The target is a TfoX domain-containing protein from Actinomycetes.

Target sequence: MAFDAELAERVRDVLGPRAGLAEKRMFSGLAFLLDGNMVCAVMSRGLMLRVGPDAYPTAIIQDGVSPFEMRGRAMNGWVLVDPAAVAGTDALIDWLDQGVRFAGGLPPGGTAKKKASRRTARGAAS

Starting binder: PKFKNAEELAYRVFHMIIAMMDRGMSDKSIRAAIRRFLRKNGGPELRREFEENIDFLIRQARQFLEEERARQ

In silico complex, binder last:
């Protein structure tokens, strides 16, 4: 594995056990999902974390936190948290809690499907 | 042409997916384009990891773009 295995274990310990939690290997990173929606991914450069657009302005001003930008496109709601910024257990818990809160508010699996909409997803038209 | 690590590959692939979605390409066409890119730029191990994750990456990218549009 090319991701930080020690950080991955720490993330696993903080997030689990939790209903709907799953892990997925992703390009030598380890993603953590809640009901099919990404919470975070442990990568070689640190913790990629989905805080969502409401928390994003506060998150990106913290030391050791960078926006995710891809060729001039800001990934609003996504941050990269340096390993040093989550070296302490309390800091890791606080960051992961933001990701859990955001992902926990999303429809299961991102509601991309129309065929079998039988949950409380409200069936919003795409 | 080689990527330094799979993380760089994931960055490139996700960016390519977003760009192709912005151009209105279908998921089928996007998958084909990414597979072609990886044949040229990745080894067998990376291609296998990609195949396990391509549909997930596409889903995350579409969700991201849907969220962007809802705020515009």
């Amino acid at each position: 594995m090319a991701f930080d295995a020690e950080l991955a274990e720490r993330v696993r310990d903080v997030l689990g056990p939790r209903a709907g939690l799953a892990e997925k290997r992703m390009f030598s990173g380890l993603a953590f999902l809640l009901d099919g929606n990404m919470v975070c991914a442990v990568m070689s450069r640190g913790l990629m974390l989905r805080v969502g657009p409401d928390a994003y302005p506060t998150a990106i001003i913290q030391d050791g936190v960078s926006p995710f930008e891809m060729r001039g496109r800001a990934m609003n709601g996504w941050v990269l948290v340096d390993p040093a910024a989550v070296a302490g257990t309390d800091a890791l818990i606080d960051w992961l809690d933001q990701g859990v809160r955001f992902a926990g508010g999303l429809p299961p699996g991102g509601t991309a499907k129309k065929k079998a909409s039988r949950r409380t997803a409200r069936g919003a038209a795409s | 042409p080689k990527f330094k690590n799979a993380e760089e590959l994931a960055y490139r692939v996700f960016h390519m997916i977003i760009a192709m979605m912005d151009r209105g390409m279908s998921d089928k066409s996007i998958r084909a384009a990414i597979r072609r890119f990886l044949r040229k730029n990745g080894g067998p191990e990376l291609r296998r990891e990609f195949e396990e994750n391509i549909d997930f990456l596409i889903r995350q990218a579409r969700q991201f773009l849907e969220e962007e549009r809802a705020r515009q």

All structures and binding outcomes described here are computed predictions, and none has been measured.

## Variant 1

In the binder's first helix, phenylalanine 14 changes to valine, histidine 15 to tyrosine and aspartate 22 to glutamate. Originally, Phe14 rests on target Met70 and Met75, His15 on target Met70 and Arg71, and Asp22 pairs with target Arg73. This variant should bind more tightly than the starting design, and becomes the incumbent, the design on which further substitutions are made.

Val14 keeps only target Met70, Tyr15 lies against target Arg71 and Arg73, and Glu22 preserves the salt bridge. Tyrosine's broad ring may suit the arginines, though its effect is not isolated.

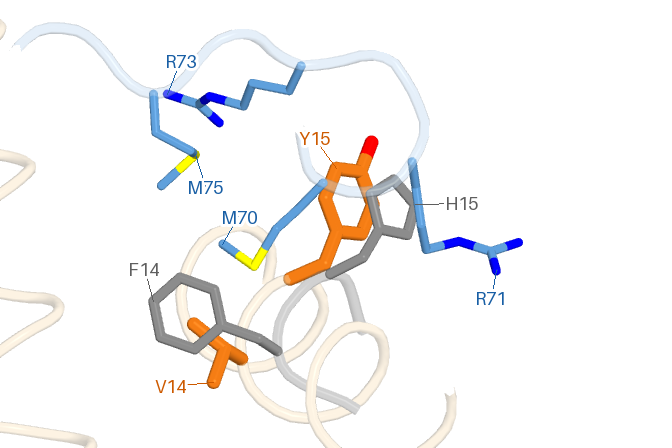
Histidine 15 to tyrosine and phenylalanine 14 to valine, with old side chains gray, new ones orange, and target Met70, Arg71, Arg73 and Met75 blue. Each close-up shows one of several predicted models, with close polar atoms joined by dashes; the discussion ignores those that don't recur across predictions.

## Variant 2

In the third helix, glutamine 60 changes to phenylalanine and glutamate 67 to aspartate. Gln60 hydrogen-bonds to the backbone of target Gly36, and Glu67 pairs with target Arg50. Placed in the incumbent, the pair seems favorable to predicted binding, and both are kept.

Phe60 settles among target Met26, Met38, Met48 and Trp78. Asp67 retains the salt bridge, contacts target Pro53 and Phe102, and hydrogen-bonds to target Trp78. Covering a hydrophobic patch and repositioning the carboxylate could both contribute.

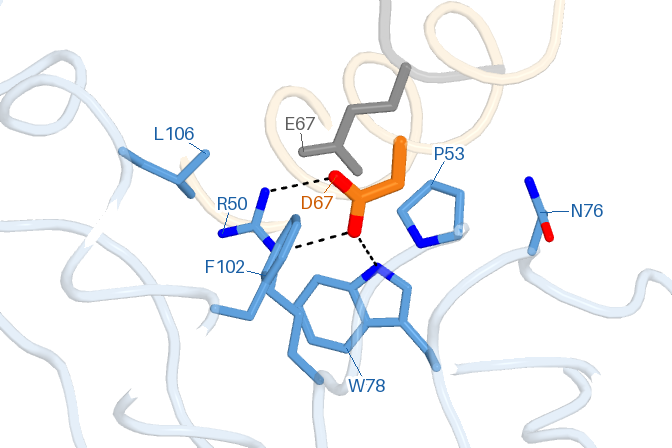
Glutamate 67 to aspartate, beside target Arg50, Pro53, Trp78 and Phe102.

## Variant 3

Tyrosine 11 changes to valine, phenylalanine 64 to tryptophan and aspartate 67 to histidine. Tyr11 touches target Met43, Arg45 and Met70; Phe64 touches target Phe68, Met70, Met75 and Trp78; Asp67 links target Arg50 and Trp78. In simulations of the complex, this variant binds far less favorably than the incumbent, which stands.

No reliable binding arrangement emerges, so new contacts cannot be assigned. Losing the salt bridge and crowding position 64 are possible causes.

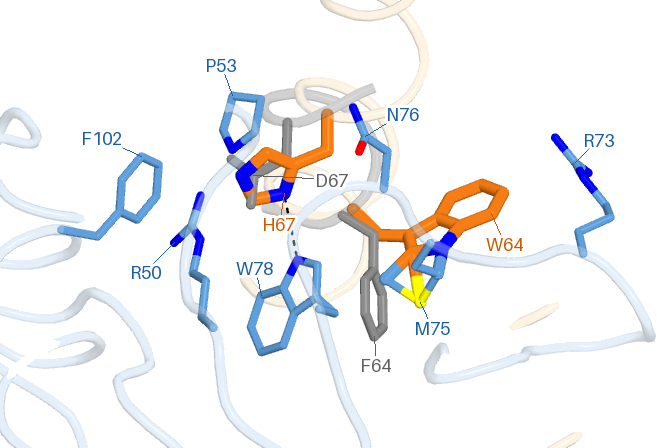
Aspartate 67 to histidine and phenylalanine 64 to tryptophan, with target Arg50, Met75 and Trp78.

## Variant 4

Glutamate 7 changes to lysine and glutamate 49 to tryptophan. Glu7 hydrogen-bonds to target Ser28 and Ser44, while Glu49 leans on target Phe27. With both in place, predicted binding falls, and neither is kept.

Lys7 touches target Ser28 without those hydrogen bonds, Trp49 covers target Met26 and Phe27, and binder Tyr11 loses target Arg45. The lost polar contacts may outweigh the added packing.

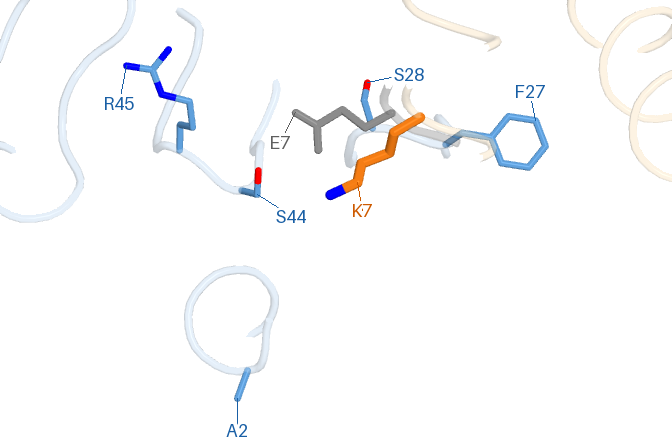
Glutamate 7 to lysine, near target Ser28, Ser44 and Arg45.

## Variant 5

Aspartate 67 changes to leucine, replacing the carboxylate that engages target Arg50 and Trp78. This variant should bind much less tightly than the incumbent and is discarded.

Leu67 only grazes target Arg50, and binder Tyr11 and Gln63 also lose hydrogen bonds. Here a single substitution is responsible. Leucine branches like aspartate but offers neither charge nor a hydrogen-bond acceptor, suggesting that this site depends on polar chemistry.

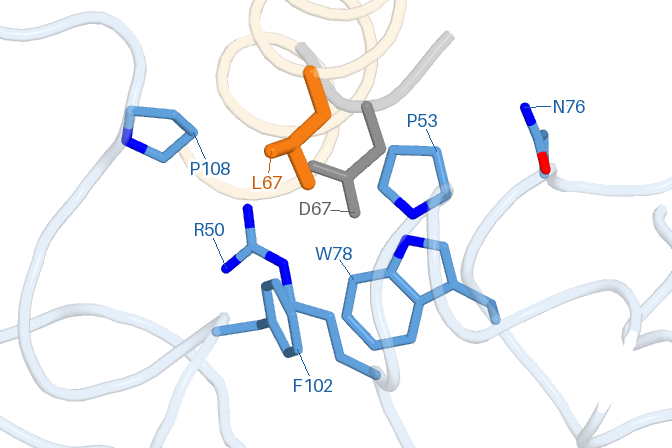
Aspartate 67 to leucine, beside target Arg50, Pro53 and Trp78.

## Variant 6

Alanine 10 changes to leucine and alanine 33 to valine. Ala10 touches target Phe27; Ala33, in the second helix, has no lasting target contact. The pair appears to favor binding in the model and joins the incumbent.

Leu10 still meets target Phe27, and Val33 remains off the interface. The unchanged partners do not explain the gain, although leucine may cover the ring more fully.

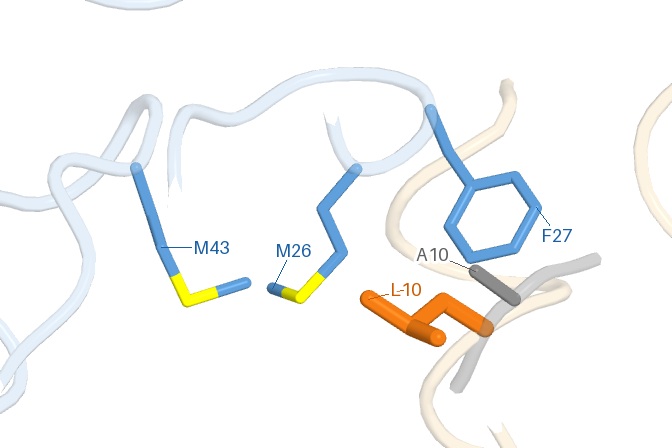
Alanine 10 to leucine, near target Met26, Phe27 and Met43.

## Variant 7

Phenylalanine 50 changes to lysine and phenylalanine 64 to histidine. Phe50 contacts target Phe27, and Phe64 sits among target Met48, Phe68, Met70, Met75 and Trp78. In simulations, this variant binds much less favorably, so the incumbent remains.

Lys50 makes no persistent target contact, and His64 retains only target Met75. Both put polar groups at hydrophobic sites, and either could be costly.

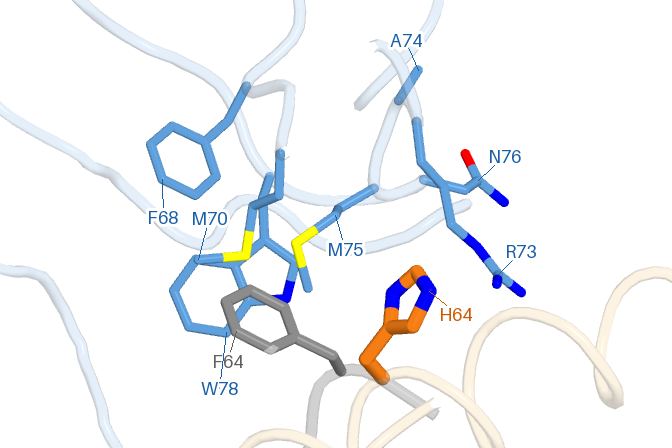
Phenylalanine 64 to histidine, among target Phe68, Met70, Met75 and Trp78.

## Variant 8

Alanine 6 changes to tyrosine, glutamate 49 to methionine and phenylalanine 56 to valine. Ala6 brushes target Phe27 and Ser28, Glu49 hydrogen-bonds to the backbone of target Phe27, and Phe56 covers target Lys24, Met26 and Leu33. With these in place, computed binding falls, and the variant is dropped.

Tyr6 remains marginal, Met49 packs without the hydrogen bond, and Val56 no longer reaches target Leu33. Either loss could contribute.

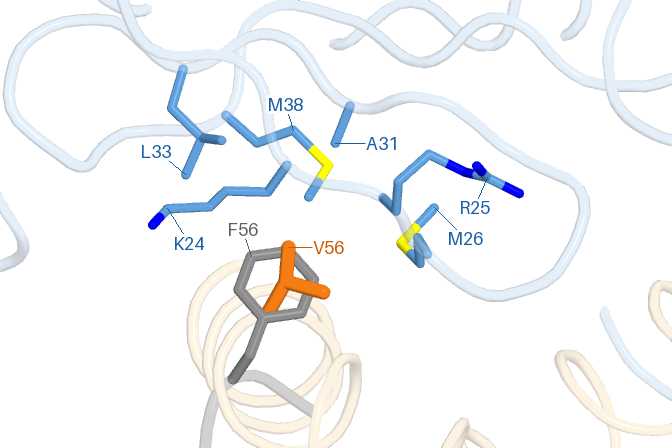
Phenylalanine 56 to valine, near target Lys24, Met26 and Leu33.

## Variant 9

Glutamine 63 changes to aspartate. Gln63 hydrogen-bonds to target Arg50 and to the backbone of target Gly36 and Met38. This variant should bind less tightly than the incumbent, so glutamine stays.

Asp63 forms a salt bridge with target Arg50 but loses the backbone bonds. Glutamine's reach and its ability to donate hydrogen bonds apparently matter more here than another charge pair.

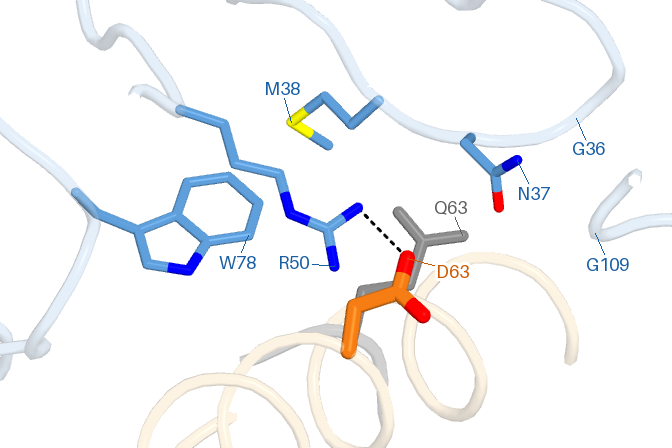
Glutamine 63 to aspartate, beside target Gly36, Met38 and Arg50.

## Variant 10

Asparagine 5 changes to aspartate and the binder's arginine 71 to alanine. Asn5 lies in a loop without a regular target partner, while the arginine touches target Asn76. It seems that the pair is favorable to modelled binding, and both are carried forward.

Ala71 fits against target Pro53 and Asn76, Asp5 stays unengaged, and binder Glu8 gains a salt bridge to the target's own Arg71. A smaller side chain may fit better, or a more negative binder may suit this arginine-rich surface.

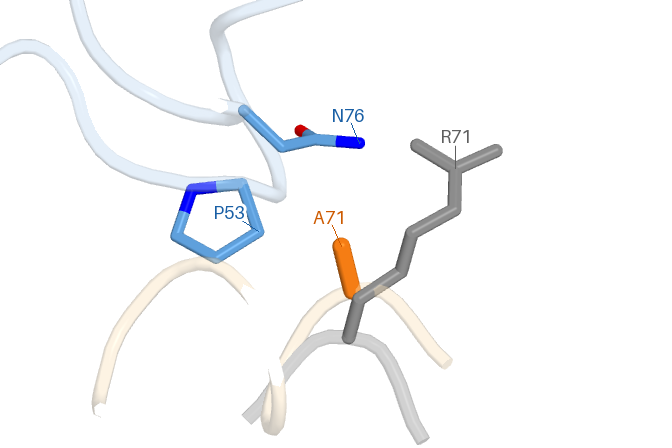
Binder arginine 71 to alanine, beside target Pro53 and Asn76.

## Variant 11

Arginine 12 changes to glutamate, phenylalanine 64 to isoleucine and glutamate 68 to alanine. Arg12 lies against the like-charged target Arg71, Phe64 occupies its hydrophobic cluster, and Glu68 hydrogen-bonds to the backbone of target Asn76. In simulations, this variant binds about as favorably as the incumbent, which is retained.

Glu12 pairs with target Arg71, but binder Glu8 gives up that pairing. Ile64 keeps target Met75 and Trp78, and Ala68 scarcely reaches target Asn76. Gains and losses may cancel.

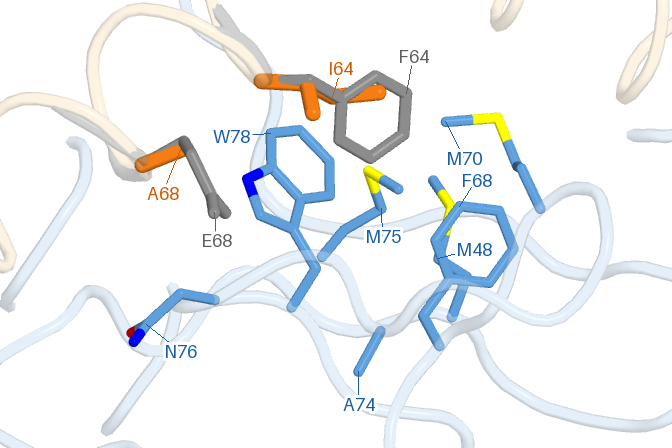
Phenylalanine 64 to isoleucine and glutamate 68 to alanine, near target Met75, Asn76 and Trp78.

## Variant 12

Arginine 12 changes to tyrosine and leucine 57 to lysine. Arg12 adjoins target Arg71; Leu57 has no consistent target contact at this stage. With both in place, predicted binding falls, and the incumbent stands.

Tyr12 rests on target Arg71 without charge repulsion, and Lys57 finds no target partner. These contacts leave the decline unexplained; lysine might disturb the binder's own packing.

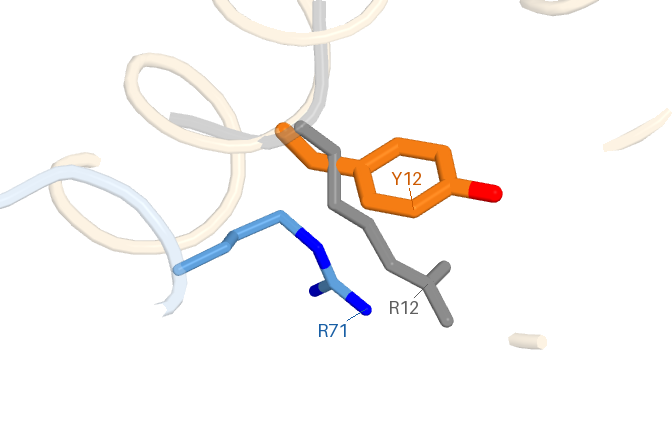
Arginine 12 to tyrosine, beside target Arg71.

## Variant 13

Glutamate 68 changes to leucine. Glu68 hydrogen-bonds to the backbone of target Asn76. This variant should bind more tightly than the incumbent, and replaces it.

Leu68 lies against target Met75 and Asn76, and binder Glu66 gains a salt bridge to target Arg50. Leucine probably extends the hydrophobic face around binder Phe64, one helical turn away, enough to repay the lost hydrogen bond.

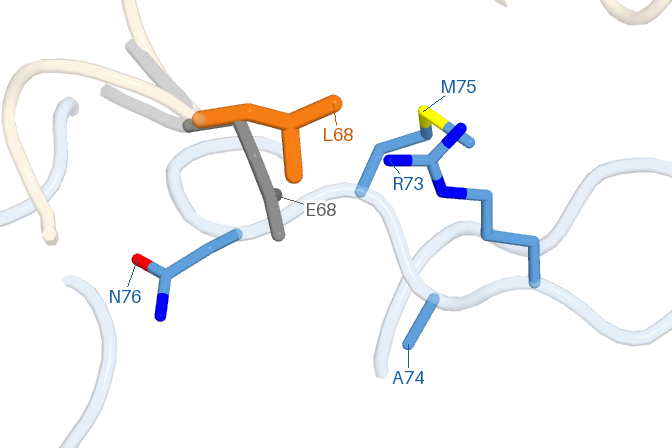
Glutamate 68 to leucine, near target Met75 and Asn76.

## Variant 14

Asparagine 53 changes to phenylalanine and phenylalanine 64 to valine. Asn53 hydrogen-bonds to target Lys24 and touches target Phe27; Phe64 fills the cluster around target Met75. Placed in the incumbent, the pair seems unfavorable to predicted binding and is set aside.

Phe53 lies along target Lys24, Arg25 and Met26 without the hydrogen bond, while Val64 loses target Met48 and Phe68. Since isoleucine was tolerated at 64 in variant 11, reduced packing there may not be the whole explanation.

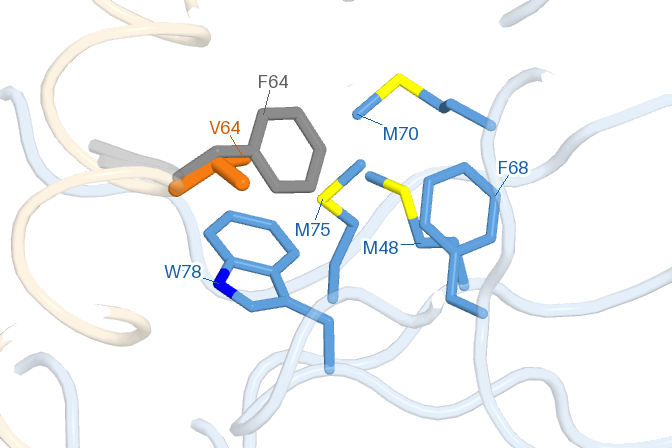
Phenylalanine 64 to valine, among target Met48, Phe68, Met70, Met75 and Trp78.

## Variant 15

Glutamate 7 changes to lysine, aspartate 55 to alanine and arginine 59 to tyrosine. Glu7 hydrogen-bonds to target Ser28 and Ser44, Asp55 has no stable target partner, and Arg59 touches target Gly110. In simulations, this variant binds far less favorably than the incumbent and is rejected.

Lys7 loses those bonds and approaches target Arg45, Ala55 stays unengaged, and Tyr59 hydrogen-bonds to the backbone of target Gly36. Charge reversal at 7 is a plausible cause, consistent with variant 4, though neither variant isolates it.

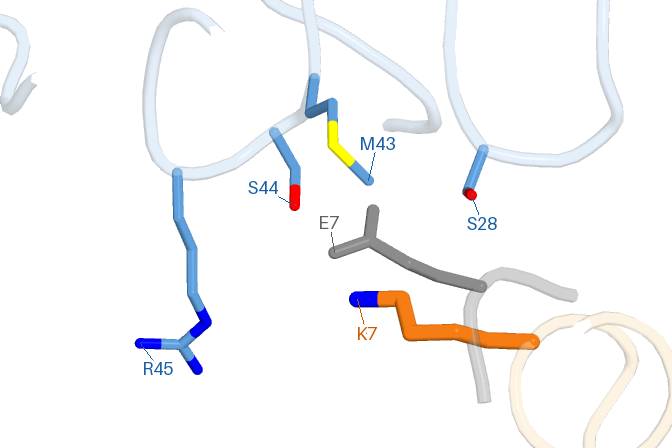
Glutamate 7 to lysine, beside target Ser28, Met43, Ser44 and Arg45.

## Variant 16

Tyrosine 15 changes to alanine, phenylalanine 56 to glutamine and leucine 68 to methionine. Tyr15 contacts target Arg71 and Arg73, Phe56 target Lys24 and Met26, and Leu68 target Met75 and Asn76. With these in place, modelled binding falls, and none is kept.

Ala15 loses target Arg73, Gln56 only skims the surface, and Met68 meets target Arg73 and Met75. Binder Phe60 also loses target Met48 and Trp78, so thinner packing at several sites probably contributes.

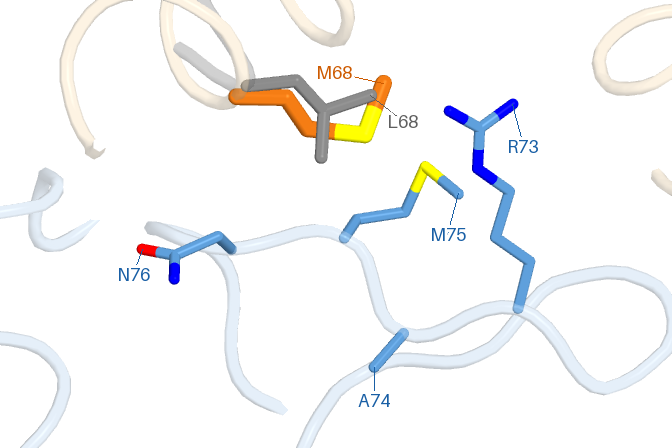
Leucine 68 to methionine, near target Arg73, Met75 and Asn76.

## Variant 17

Arginine 59 changes to aspartate and phenylalanine 64 to isoleucine. Arg59 touches target Gly110, and Phe64 spans target Met48, Phe68, Met70, Met75 and Trp78. This variant should bind about as well as the incumbent, which stays.

Asp59 still meets target Gly110. Ile64 holds only target Met75 and Trp78, but binder Tyr15 picks up target Met70. Isoleucine seems adequate, perhaps because other side chains compensate.

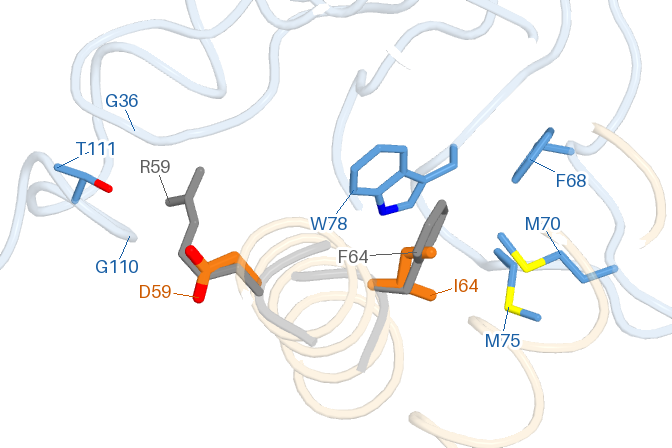
Phenylalanine 64 to isoleucine and arginine 59 to aspartate, with target Met75, Trp78 and Gly110.

## Variant 18

Leucine 10 changes to tyrosine, arginine 59 to lysine and aspartate 67 to methionine. Leu10 contacts target Phe27, Arg59 target Gly110, and Asp67 bonds to target Arg50 and Trp78. With these in place, predicted binding drops sharply, and the incumbent is unchanged.

The modelled complex is too uncertain to reveal contacts. Removing the carboxylate is a likely cause, given variant 5, although the other substitutions may contribute.

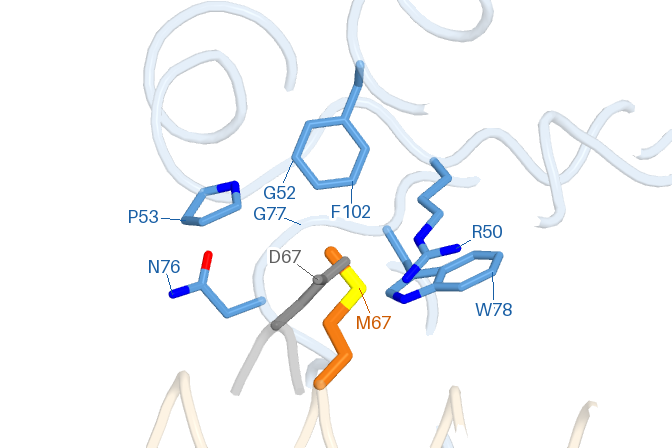
Aspartate 67 to methionine, with target Arg50, Pro53, Trp78 and Phe102.

## Variant 19

Phenylalanine 60 changes to tyrosine and glutamate 66 to phenylalanine. Phe60 sits among target Met26, Met38, Met48 and Trp78, and Glu66 pairs with target Arg50. In simulations, this variant binds about as favorably as the incumbent and is not adopted.

Tyr60 keeps the same partners, while Phe66 makes only glancing contact with target Arg50 and Leu106. The patch apparently accepts either ring, and the salt bridge from position 66 seems dispensable.

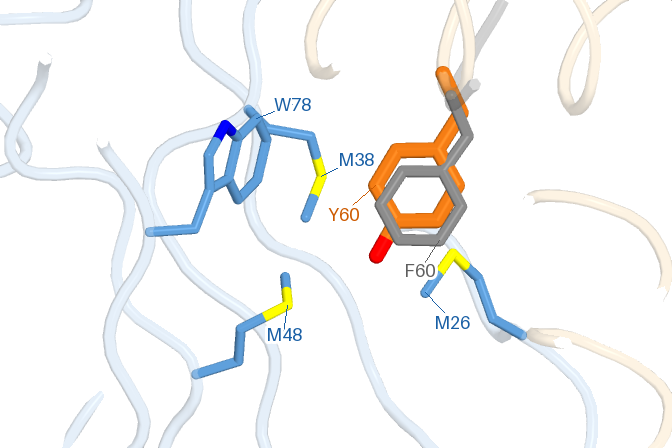
Phenylalanine 60 to tyrosine, among target Met26, Met38, Met48 and Trp78.

## What the target favors

The best design is variant 13, which also carries the substitutions of variants 1, 2, 6 and 10. It is predicted to bind far better than the starting design, with a confidently modelled interface.

Final binder: PKFKDAEELLYRVVYMIIAMMERGMSDKSIRAVIRRFLRKNGGPELRREFEENIDFLIRFARQFLEDLRAAQ

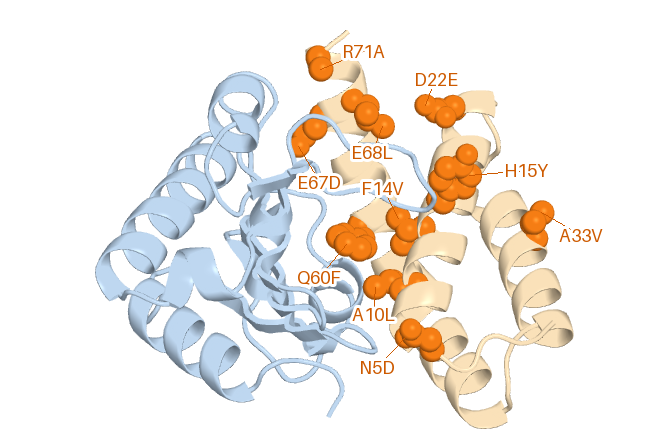
The final complex, with the target pale blue, the binder pale orange and side chains that differ from the start as orange spheres.

The predictions favor a hydrophobic face on the binder's third helix, set against the target's methionines and Trp78: an aromatic ring at 60, phenylalanine or isoleucine at 64, leucine at 68 and probably phenylalanine at 56. Beside it, they favor aspartate at 67 for target Arg50 and Trp78, and glutamine at 63 for the target backbone. The evidence is most direct at 63, 67 and 68, where substitutions were made alone.

Combined substitutions suggest further preferences: glutamate at 7 near target Ser44 and Arg45, leucine at 10 and phenylalanine at 50 around target Phe27, tyrosine at 15 along target Arg71 and Arg73, and a small side chain at binder position 71. Binder positions 59 and 66 appear more permissive.

The predictions disfavor removing the carboxylate at 67 or exchanging the amide at 63 for a shorter acid. Less directly, they warn against lysine at 7, polar replacements at 50, 56 and 64, and giving up the hydrogen bonds at 49 and 53 for hydrophobic bulk.